The target is the ATP-grasp-containing beta chain of succinyl-CoA synthetase, represented by this segment: MRDQSQEDPREAQAAQWELNYVALDGNIGCMVNGAGLAMGTMDIVKLHGGEPANFLDVGGGATKERVTEAFKIILSDDKVKAVLVNIFGGIVRCDPDR

The starting binder is a nanobody: EVQLQESGGGLVQAGGSLRLSCAASGRTSKILTMGWFRQAPGKEREFVAEIIMAAGITYYADSVKGRFTISRDNAKNTVYLQMNSLKPEDTAVYYCAARLVSGPGFDYWGQGTQVTVSS

Structure prediction before any mutation:
């Protein structure tokens, strides 16, 4: 019996944009383009001593608007210190304060 | 909370180049993207280019692709618009704009800088 829409407003925001977002407890944001890339990206986070803050899958339509919104959702989490982006099969680290 | 200051506008002949700068100050850590819009007299303001500051991912209007390049210098909280192969239809006031992580859209705008391309 789950229906706590206010448990994490980022999940509701993501659903409005057809983004697949799951909140986690760590400090490294994750953005992928396909569920298969998600596991590799989250494994890389843990290999380097971090913990994932989320899972976010942009899906097949990585339009400007959806990518911009995905960054907005991930970076609205104050725990996030960096974002690993794996949209095109290569991992790119994005530091919000750089 | 955020202030944006454009510079670099001016008069240039068709085929020429200009580089616009926009320096952000204030609470810049909340900026998600910065971008450029332009407005010619009697026309609606139109999108030109946008960059996601943390990632360097860029987007362009079709009318400027291949001619304009947006870039950023995060240490200076500044974005640039390199405008090459300018045409008379590029004549407009160019506005810098910032989109915050928390805001609904582009919430902060500069005063604008005039670009005039003569034939």
């Amino acid at each position: 019996m789950r229906d706590q829409s206010q448990e994490d407003p980022r999940e509701a925001q993501a659903a409005q944009w057809e983004l697949n977002y799951v909140a986690l407890d760590g400090n490294i944001g994750c953005m992928v383009n396909g569920a298969g890339l998600a596991m590799g990206t989250m494994d890389i986070v843990k290999l380097h001593g971090g913990e994932p803050a989320n899972f976010l899958d942009v899906g097949g339509g990585a339009t400007k608007e959806r990518v911009t919104e995905a960054f907005k959702i991930i970076l609205s989490d104050d725990k996030v210190k960096a974002v690993l982006v794996n949209i095109f099969g290569g991992i790119v680290r994005c530091d919000p304060d750089r | 909370e955020v202030q944006l200051q454009e510079s670099g506008g001016g008069l240039v002949q068709a085929g020429g180049s200009l580089r616009l700068s926009c320096a952000a100050s204030g609470r810049t850590s909340k900026i998600l993207t910065m971008g450029w819009f332009r407005q010619a007299p009697g026309k609606e303001r139109e999108f030109v280019a946008e960059i996601i500051m943390a990632a360097g991912i860029t987007y362009y209007a079709d009318s400027v692709k291949g001619r304009f390049t947006i870039s950023r210098d995060n240490a200076k909280n500044t974005v640039y618009l390199q405008m090459n192969s300018l045409k008379p239809e590029d004549t407009a006031v160019y506005y810098c704009a910032a989109r915050l992580v928390s805001g609904p859209g582009f919430d902060y705008w500069g005063q604008g800088t005039q670009v005039t391309v003569s034939s």

The site combines a target helix spanning Lys64 to Leu75 with nearby strands and loops. All structures and binding outcomes here come from computer prediction, not from experiment. Numbering runs sequentially along each chain, without an antibody scheme. Each variant is built on the best design so far, called the reference.

## Variant 1: position 32

Aspartate goes in place of the binder's Leu32, in CDR1. The starting design has no reliable pose, so the leucine's contacts are unknown. The substitution is predicted to compromise affinity. The variant is not reliably placed either, leaving no contacts to explain why.

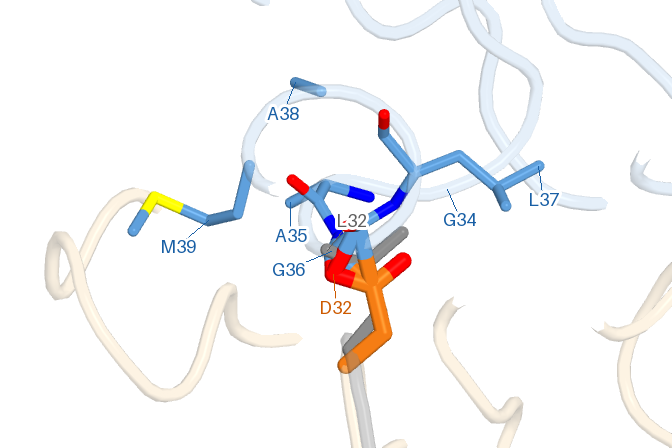
Asp32 (orange) and the overlaid original leucine (gray) appear with target residues Gly34 to Met39 (blue). Dashes in these pictures mark polar contacts in a single prediction; the description keeps to bonds found in a majority of the models.

## Variant 2: positions 32 and 103

Alanine replaces Leu32, and asparagine replaces Gly103 in CDR3. With both in place, the modelled binder appears to underperform the reference. The pose remains uncertain, and neither change can be singled out.

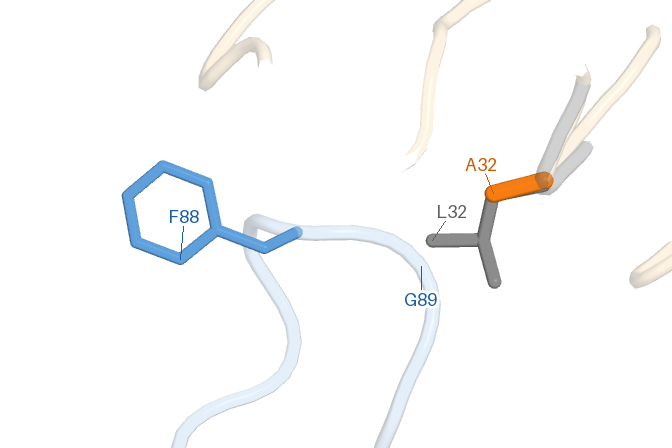
Ala32 and the overlaid leucine are shown with target Phe88 and Gly89.

## Variant 3: positions 52 and 101

Phenylalanine goes in place of Ile52 in CDR2, and isoleucine in place of Val101 in CDR3. Predicted binding is stronger than for the reference, and both are carried forward.

A credible pose now emerges. Phe52 rests on target Val67, Thr68 and Phe71, while Ile101 meets target Leu75. Covering this largely hydrophobic helix face plausibly helps, though the two substitutions share the credit.

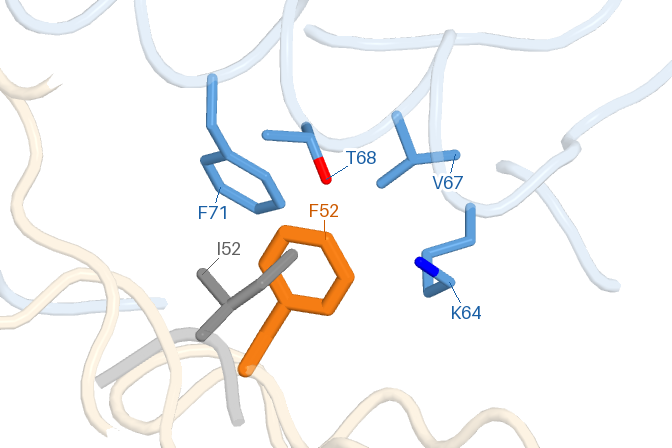
Phenylalanine replaces Ile52 beside target Lys64, Val67, Thr68 and Phe71.

## Variant 4: positions 32, 50, 55 and 59

Asparagine replaces Leu32, which touches target Phe71 and Lys72, and aspartate replaces Glu50, which forms a salt bridge with target Lys64. Valine replaces Ala55, another neighbor of Phe71. Methionine replaces Tyr59, which hydrogen-bonds to the backbone of target Ala62 and lies against Thr63 and Lys64.

The set seems to hurt predicted binding badly, and no dependable pose survives. Losing the leucine's hydrophobic surface or the tyrosine's hydrogen bond could each contribute.

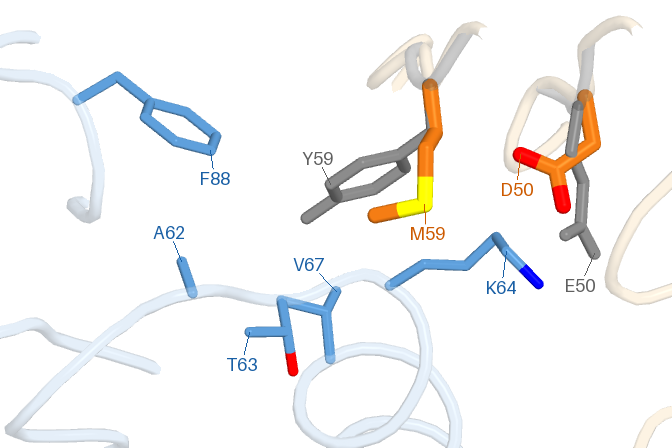
Met59 and Asp50 are overlaid on the reference pose near target Ala62, Thr63 and Lys64.

## Variant 5: positions 52 and 101

Leucine takes over from Phe52, on target Val67, Thr68 and Phe71, and tyrosine from Ile101, on target Leu75. This variant is expected to bind far less tightly than the reference. It has no convincing pose. Both new residues offer hydrophobic surface, so shape may be the problem at either position.

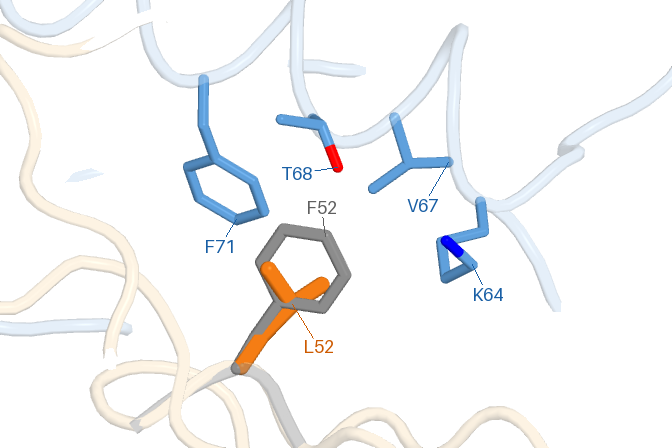
Leucine in place of Phe52 is overlaid on the reference pose by target Val67, Thr68 and Phe71.

## Variant 6: position 50

Glutamine goes in place of Glu50, the partner of target Lys64. The substitution sharply reduces predicted affinity, and the pose becomes uncertain. Glutamine is similar in size but uncharged, suggesting that this particular reference depends on the salt bridge.

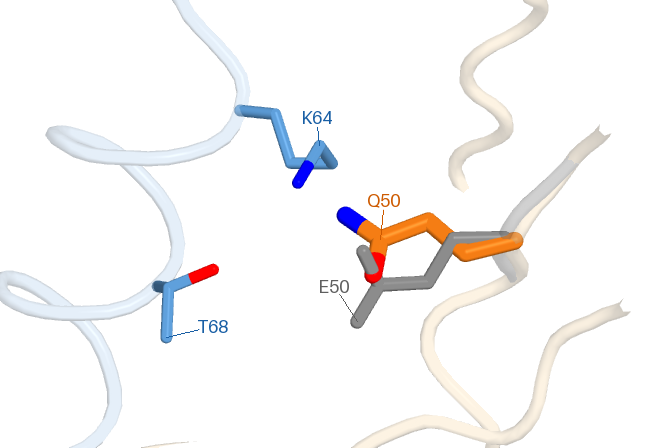
Glutamine in place of Glu50 is overlaid on the reference pose near target Lys64 and Thr68.

## Variant 7: position 54

Isoleucine replaces Ala54, a CDR2 residue touching only target Cys94. The binder appears to outbind the reference in the prediction, and Ile54 stays.

It reaches target Phe71 and Pro96 as well as Cys94, and the binder's Ile57 gains contact with Phe71. The larger side chain probably fills a hydrophobic space between helix and loop.

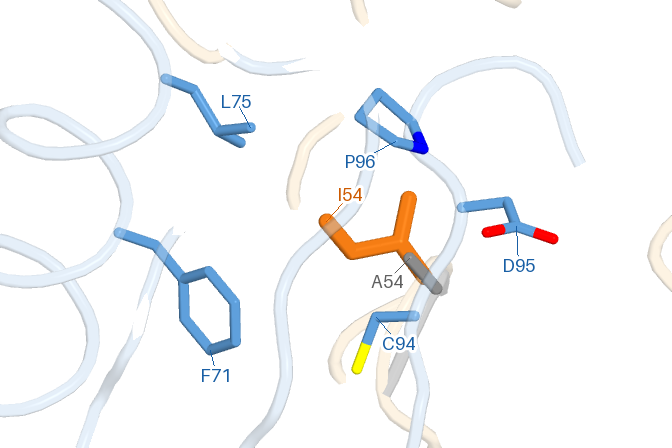
Isoleucine replaces Ala54 among target Phe71, Leu75, Cys94 and Pro96.

## Variant 8: positions 50 and 59

Glycine replaces Glu50, still paired with target Lys64, and histidine replaces Tyr59, which lies along target Ala62 to Lys64. Computed binding is much weaker than for the reference, with no trustworthy pose. Glycine offers the lysine no side chain, and histidine may be too short for tyrosine's hydrogen bond to Ala62.

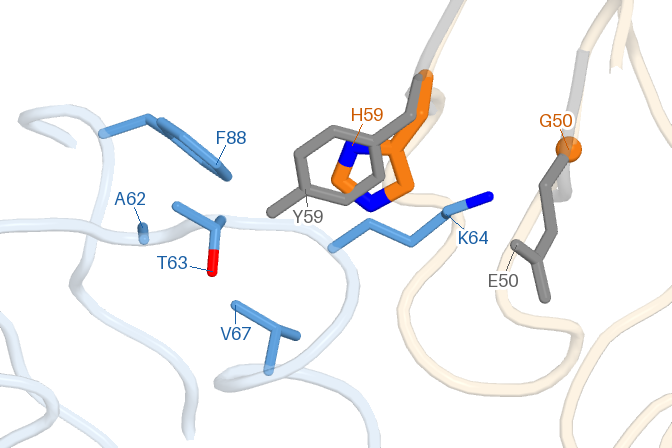
His59 and Gly50 are overlaid on the reference pose near target Ala62, Thr63 and Lys64.

## Variant 9: positions 52, 55, 99 and 104

Tyrosine replaces Phe52 and lysine replaces Ala55, both neighbors of target Phe71. In CDR3, valine replaces Arg99, which touches target Thr68 and sits near the like charges of Lys64 and Lys72. Tyrosine also replaces Pro104, which grazes Lys72.

Together they seem very damaging to predicted binding, and the binder is no longer reliably placed. A hydroxyl or a charge may be unwelcome beside Phe71, but no single cause is isolated.

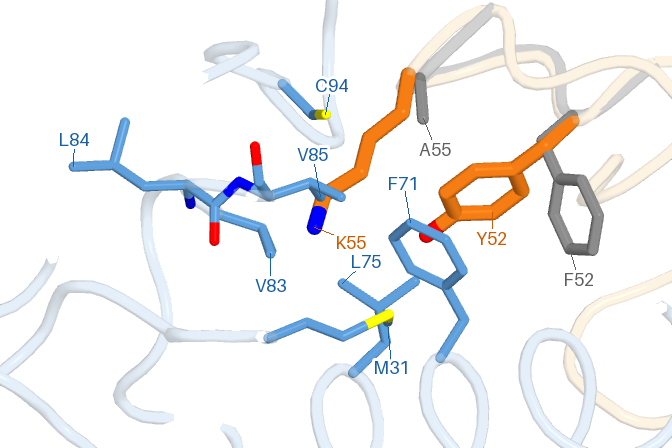
Tyr52 and Lys55 are overlaid on the reference pose near target Phe71, Val85 and Cys94.

## Variant 10: positions 33, 53, 99 and 104

Valine replaces Thr33 and arginine replaces Met53, neither of which makes steady target contact. Glutamate replaces Arg99, near the target's two helix lysines, and serine replaces Pro104, at the edge of target Lys72. The variant is expected to bind more tightly than the reference, and all four are kept.

Glu99 forms a salt bridge with Lys72, likely turning repulsion into attraction. Arg53 hydrogen-bonds to the backbone of target Pro96 and Arg98. Val33 and Ser104 add no notable contacts. Meanwhile, the binder's Glu50 loses its salt bridge to target Lys64.

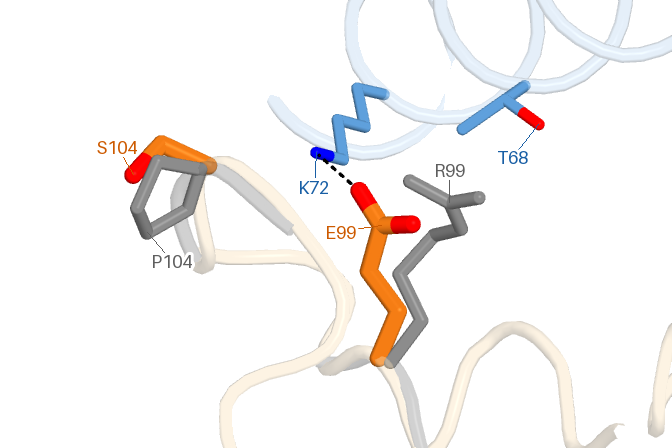
Glutamate replaces Arg99 and serine replaces Pro104 near target Thr68 and Lys72.

## Variant 11: positions 32, 52, 101 and 104

Asparagine replaces Leu32, leucine replaces Phe52 and valine replaces Ile101, all residues covering the target helix between Val67 and Leu75. Lysine replaces Ser104, which brushes target Lys72. These substitutions severely compromise predicted affinity and leave the pose unresolved. Less hydrophobic cover and another positive charge near Lys72 are both plausible causes.

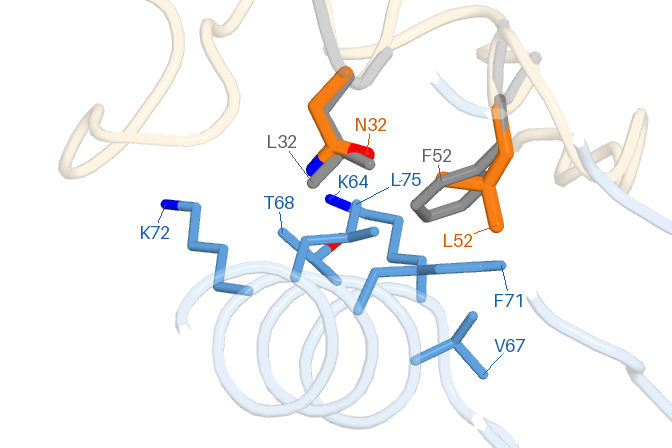
Leu52 and Asn32 are overlaid on the reference pose along target Val67, Phe71, Lys72 and Leu75.

## Variant 12: positions 52, 55, 99 and 104

Threonine replaces Phe52 and tyrosine replaces Ala55, both on target Phe71. Tyrosine replaces Glu99, the partner of target Lys72, and glutamine replaces the peripheral Ser104. The modelled binder appears to fall far short of the reference, and finds no clear pose. The salt bridge is no longer possible, and a large ring may not fit at 55.

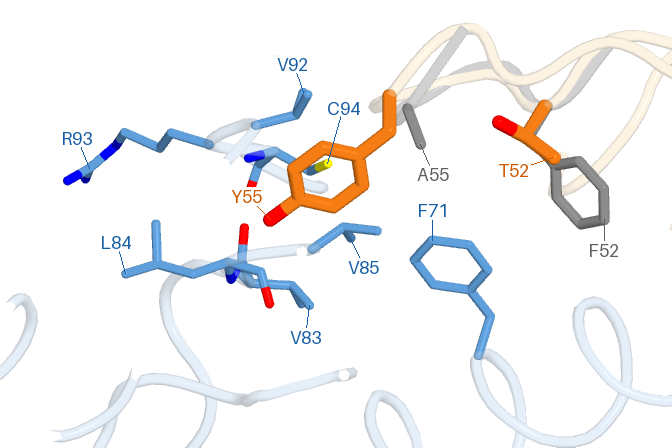
Tyr55 and Thr52 are overlaid on the reference pose near target Phe71, Val85, Val92 and Cys94.

## Variant 13: positions 52 and 99

Isoleucine returns in place of Phe52, on target Val67, Thr68 and Phe71, and arginine in place of Glu99, paired with target Lys72. Predicted binding is far weaker than for the reference.

Ile52 touches only Phe71, and Arg99 rests on Thr68 with its charge near Lys72. The binder's Phe47 loses target Lys64, and its Tyr59 loses target Ala62. Repulsion, reduced packing or both could be responsible.

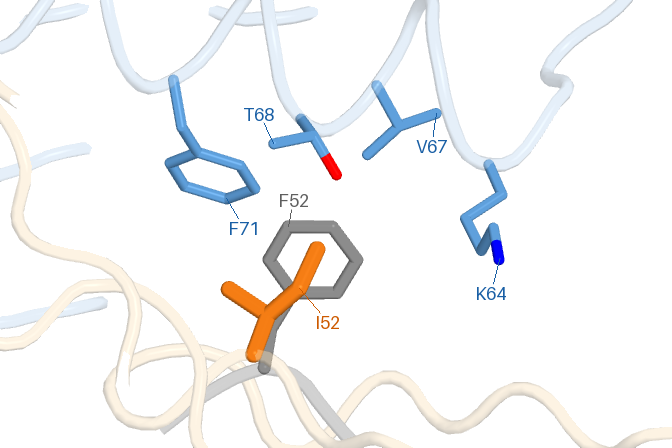
Isoleucine replaces Phe52 beside target Lys64, Val67, Thr68 and Phe71.

## Variant 14: positions 50 and 52

Glutamine replaces Glu50, which now touches target Lys64 without a salt bridge. Isoleucine again replaces Phe52 on the target helix. The pair seems to help predicted binding, and becomes part of the reference.

Gln50 still lies against Lys64, and Ile52 meets target Val67 and Phe71. The binder's Tyr59 packs less on target Ala62 but keeps its hydrogen bond. These contacts do not explain the gain. Glutamine may be tolerated here, unlike in variant 6, because the salt bridge is already gone.

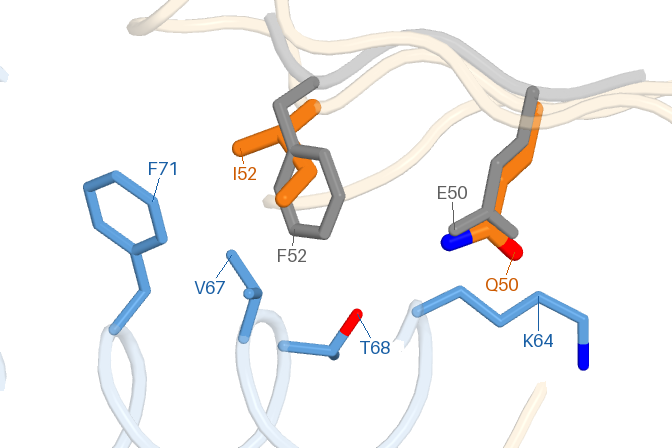
Isoleucine replaces Phe52 and glutamine replaces Glu50 near target Lys64, Val67 and Phe71.

## Variant 15: position 52

Threonine goes in place of Ile52, on target Val67 and Phe71. The variant is expected to bind much less tightly than the reference, and its pose is unreliable. Threonine is branched like isoleucine but smaller and polar, which probably suits this hydrophobic patch poorly.

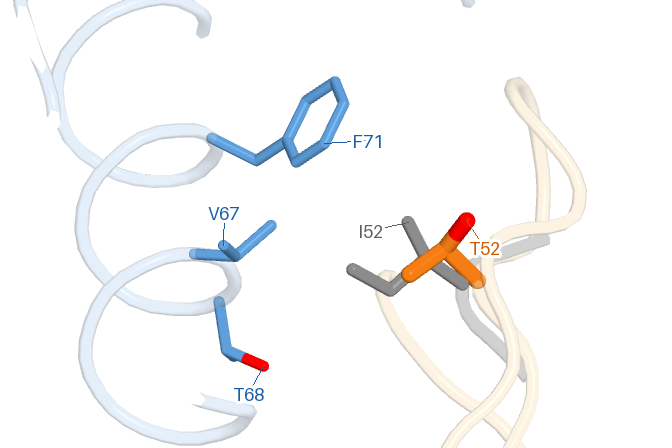
Threonine in place of Ile52 is overlaid on the reference pose by target Val67, Thr68 and Phe71.

## Variant 16: position 99

Arginine alone replaces Glu99, the salt-bridge partner of target Lys72. The substitution greatly compromises predicted affinity.

Arg99 touches target Thr68 and forms a salt bridge with target Glu69, and the binder's Ile54 gains target Leu75. Evidently these do not compensate for placing a positive charge beside Lys72. This suggests arginine also contributes to the loss in variant 13.

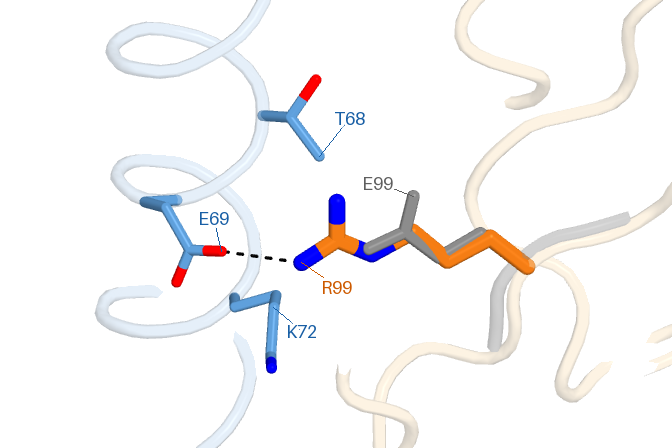
Arginine replaces Glu99 near target Thr68, Glu69 and Lys72.

## What the target wants

The best design overall is variant 14: EVQLQESGGGLVQAGGSLRLSCAASGRTSKILVMGWFRQAPGKEREFVAQIIRIAGITYYADSVKGRFTISRDNAKNTVYLQMNSLKPEDTAVYYCAAELISGSGFDYWGQGTQVTVSS

It carries Val33, Gln50, Ile52, Arg53, Ile54, Glu99, Ile101 and Ser104. Its predicted binding is far better than the start's, though the modelled interface is only moderately confident.

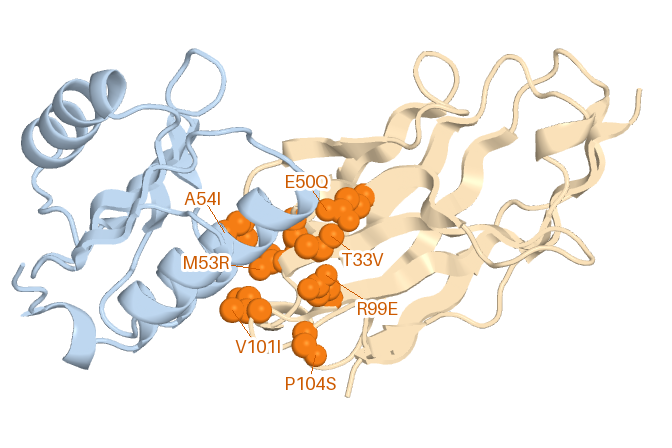
The final complex shows the target in pale blue, the binder in pale orange and changed side chains as orange spheres.

The predictions favor hydrophobic cover around target Phe71, supplied by the binder's Leu32, Ile52, Ile54, Ala55 and Ile57, with Ile101 on target Leu75. Position 54 prefers isoleucine to alanine, and position 52 accepts isoleucine or phenylalanine depending on the other substitutions.

Around that core, they favor glutamate at binder position 99 facing target Lys72, which also hydrogen-bonds to the backbone of the binder's Gly103. The binder's Arg53 and Tyr59 hydrogen-bond to target loop backbones, although neither is tested alone. Its Phe47 and Gln50 lie against target Lys64, where the need for a negative charge seems to depend on context.

The clearest things to avoid are arginine at 99 and threonine at 52. Polar residues at 32, larger ones at 55 and replacements for Tyr59 also fare poorly in the predictions, but the evidence at the modelled interface comes only from combined substitutions.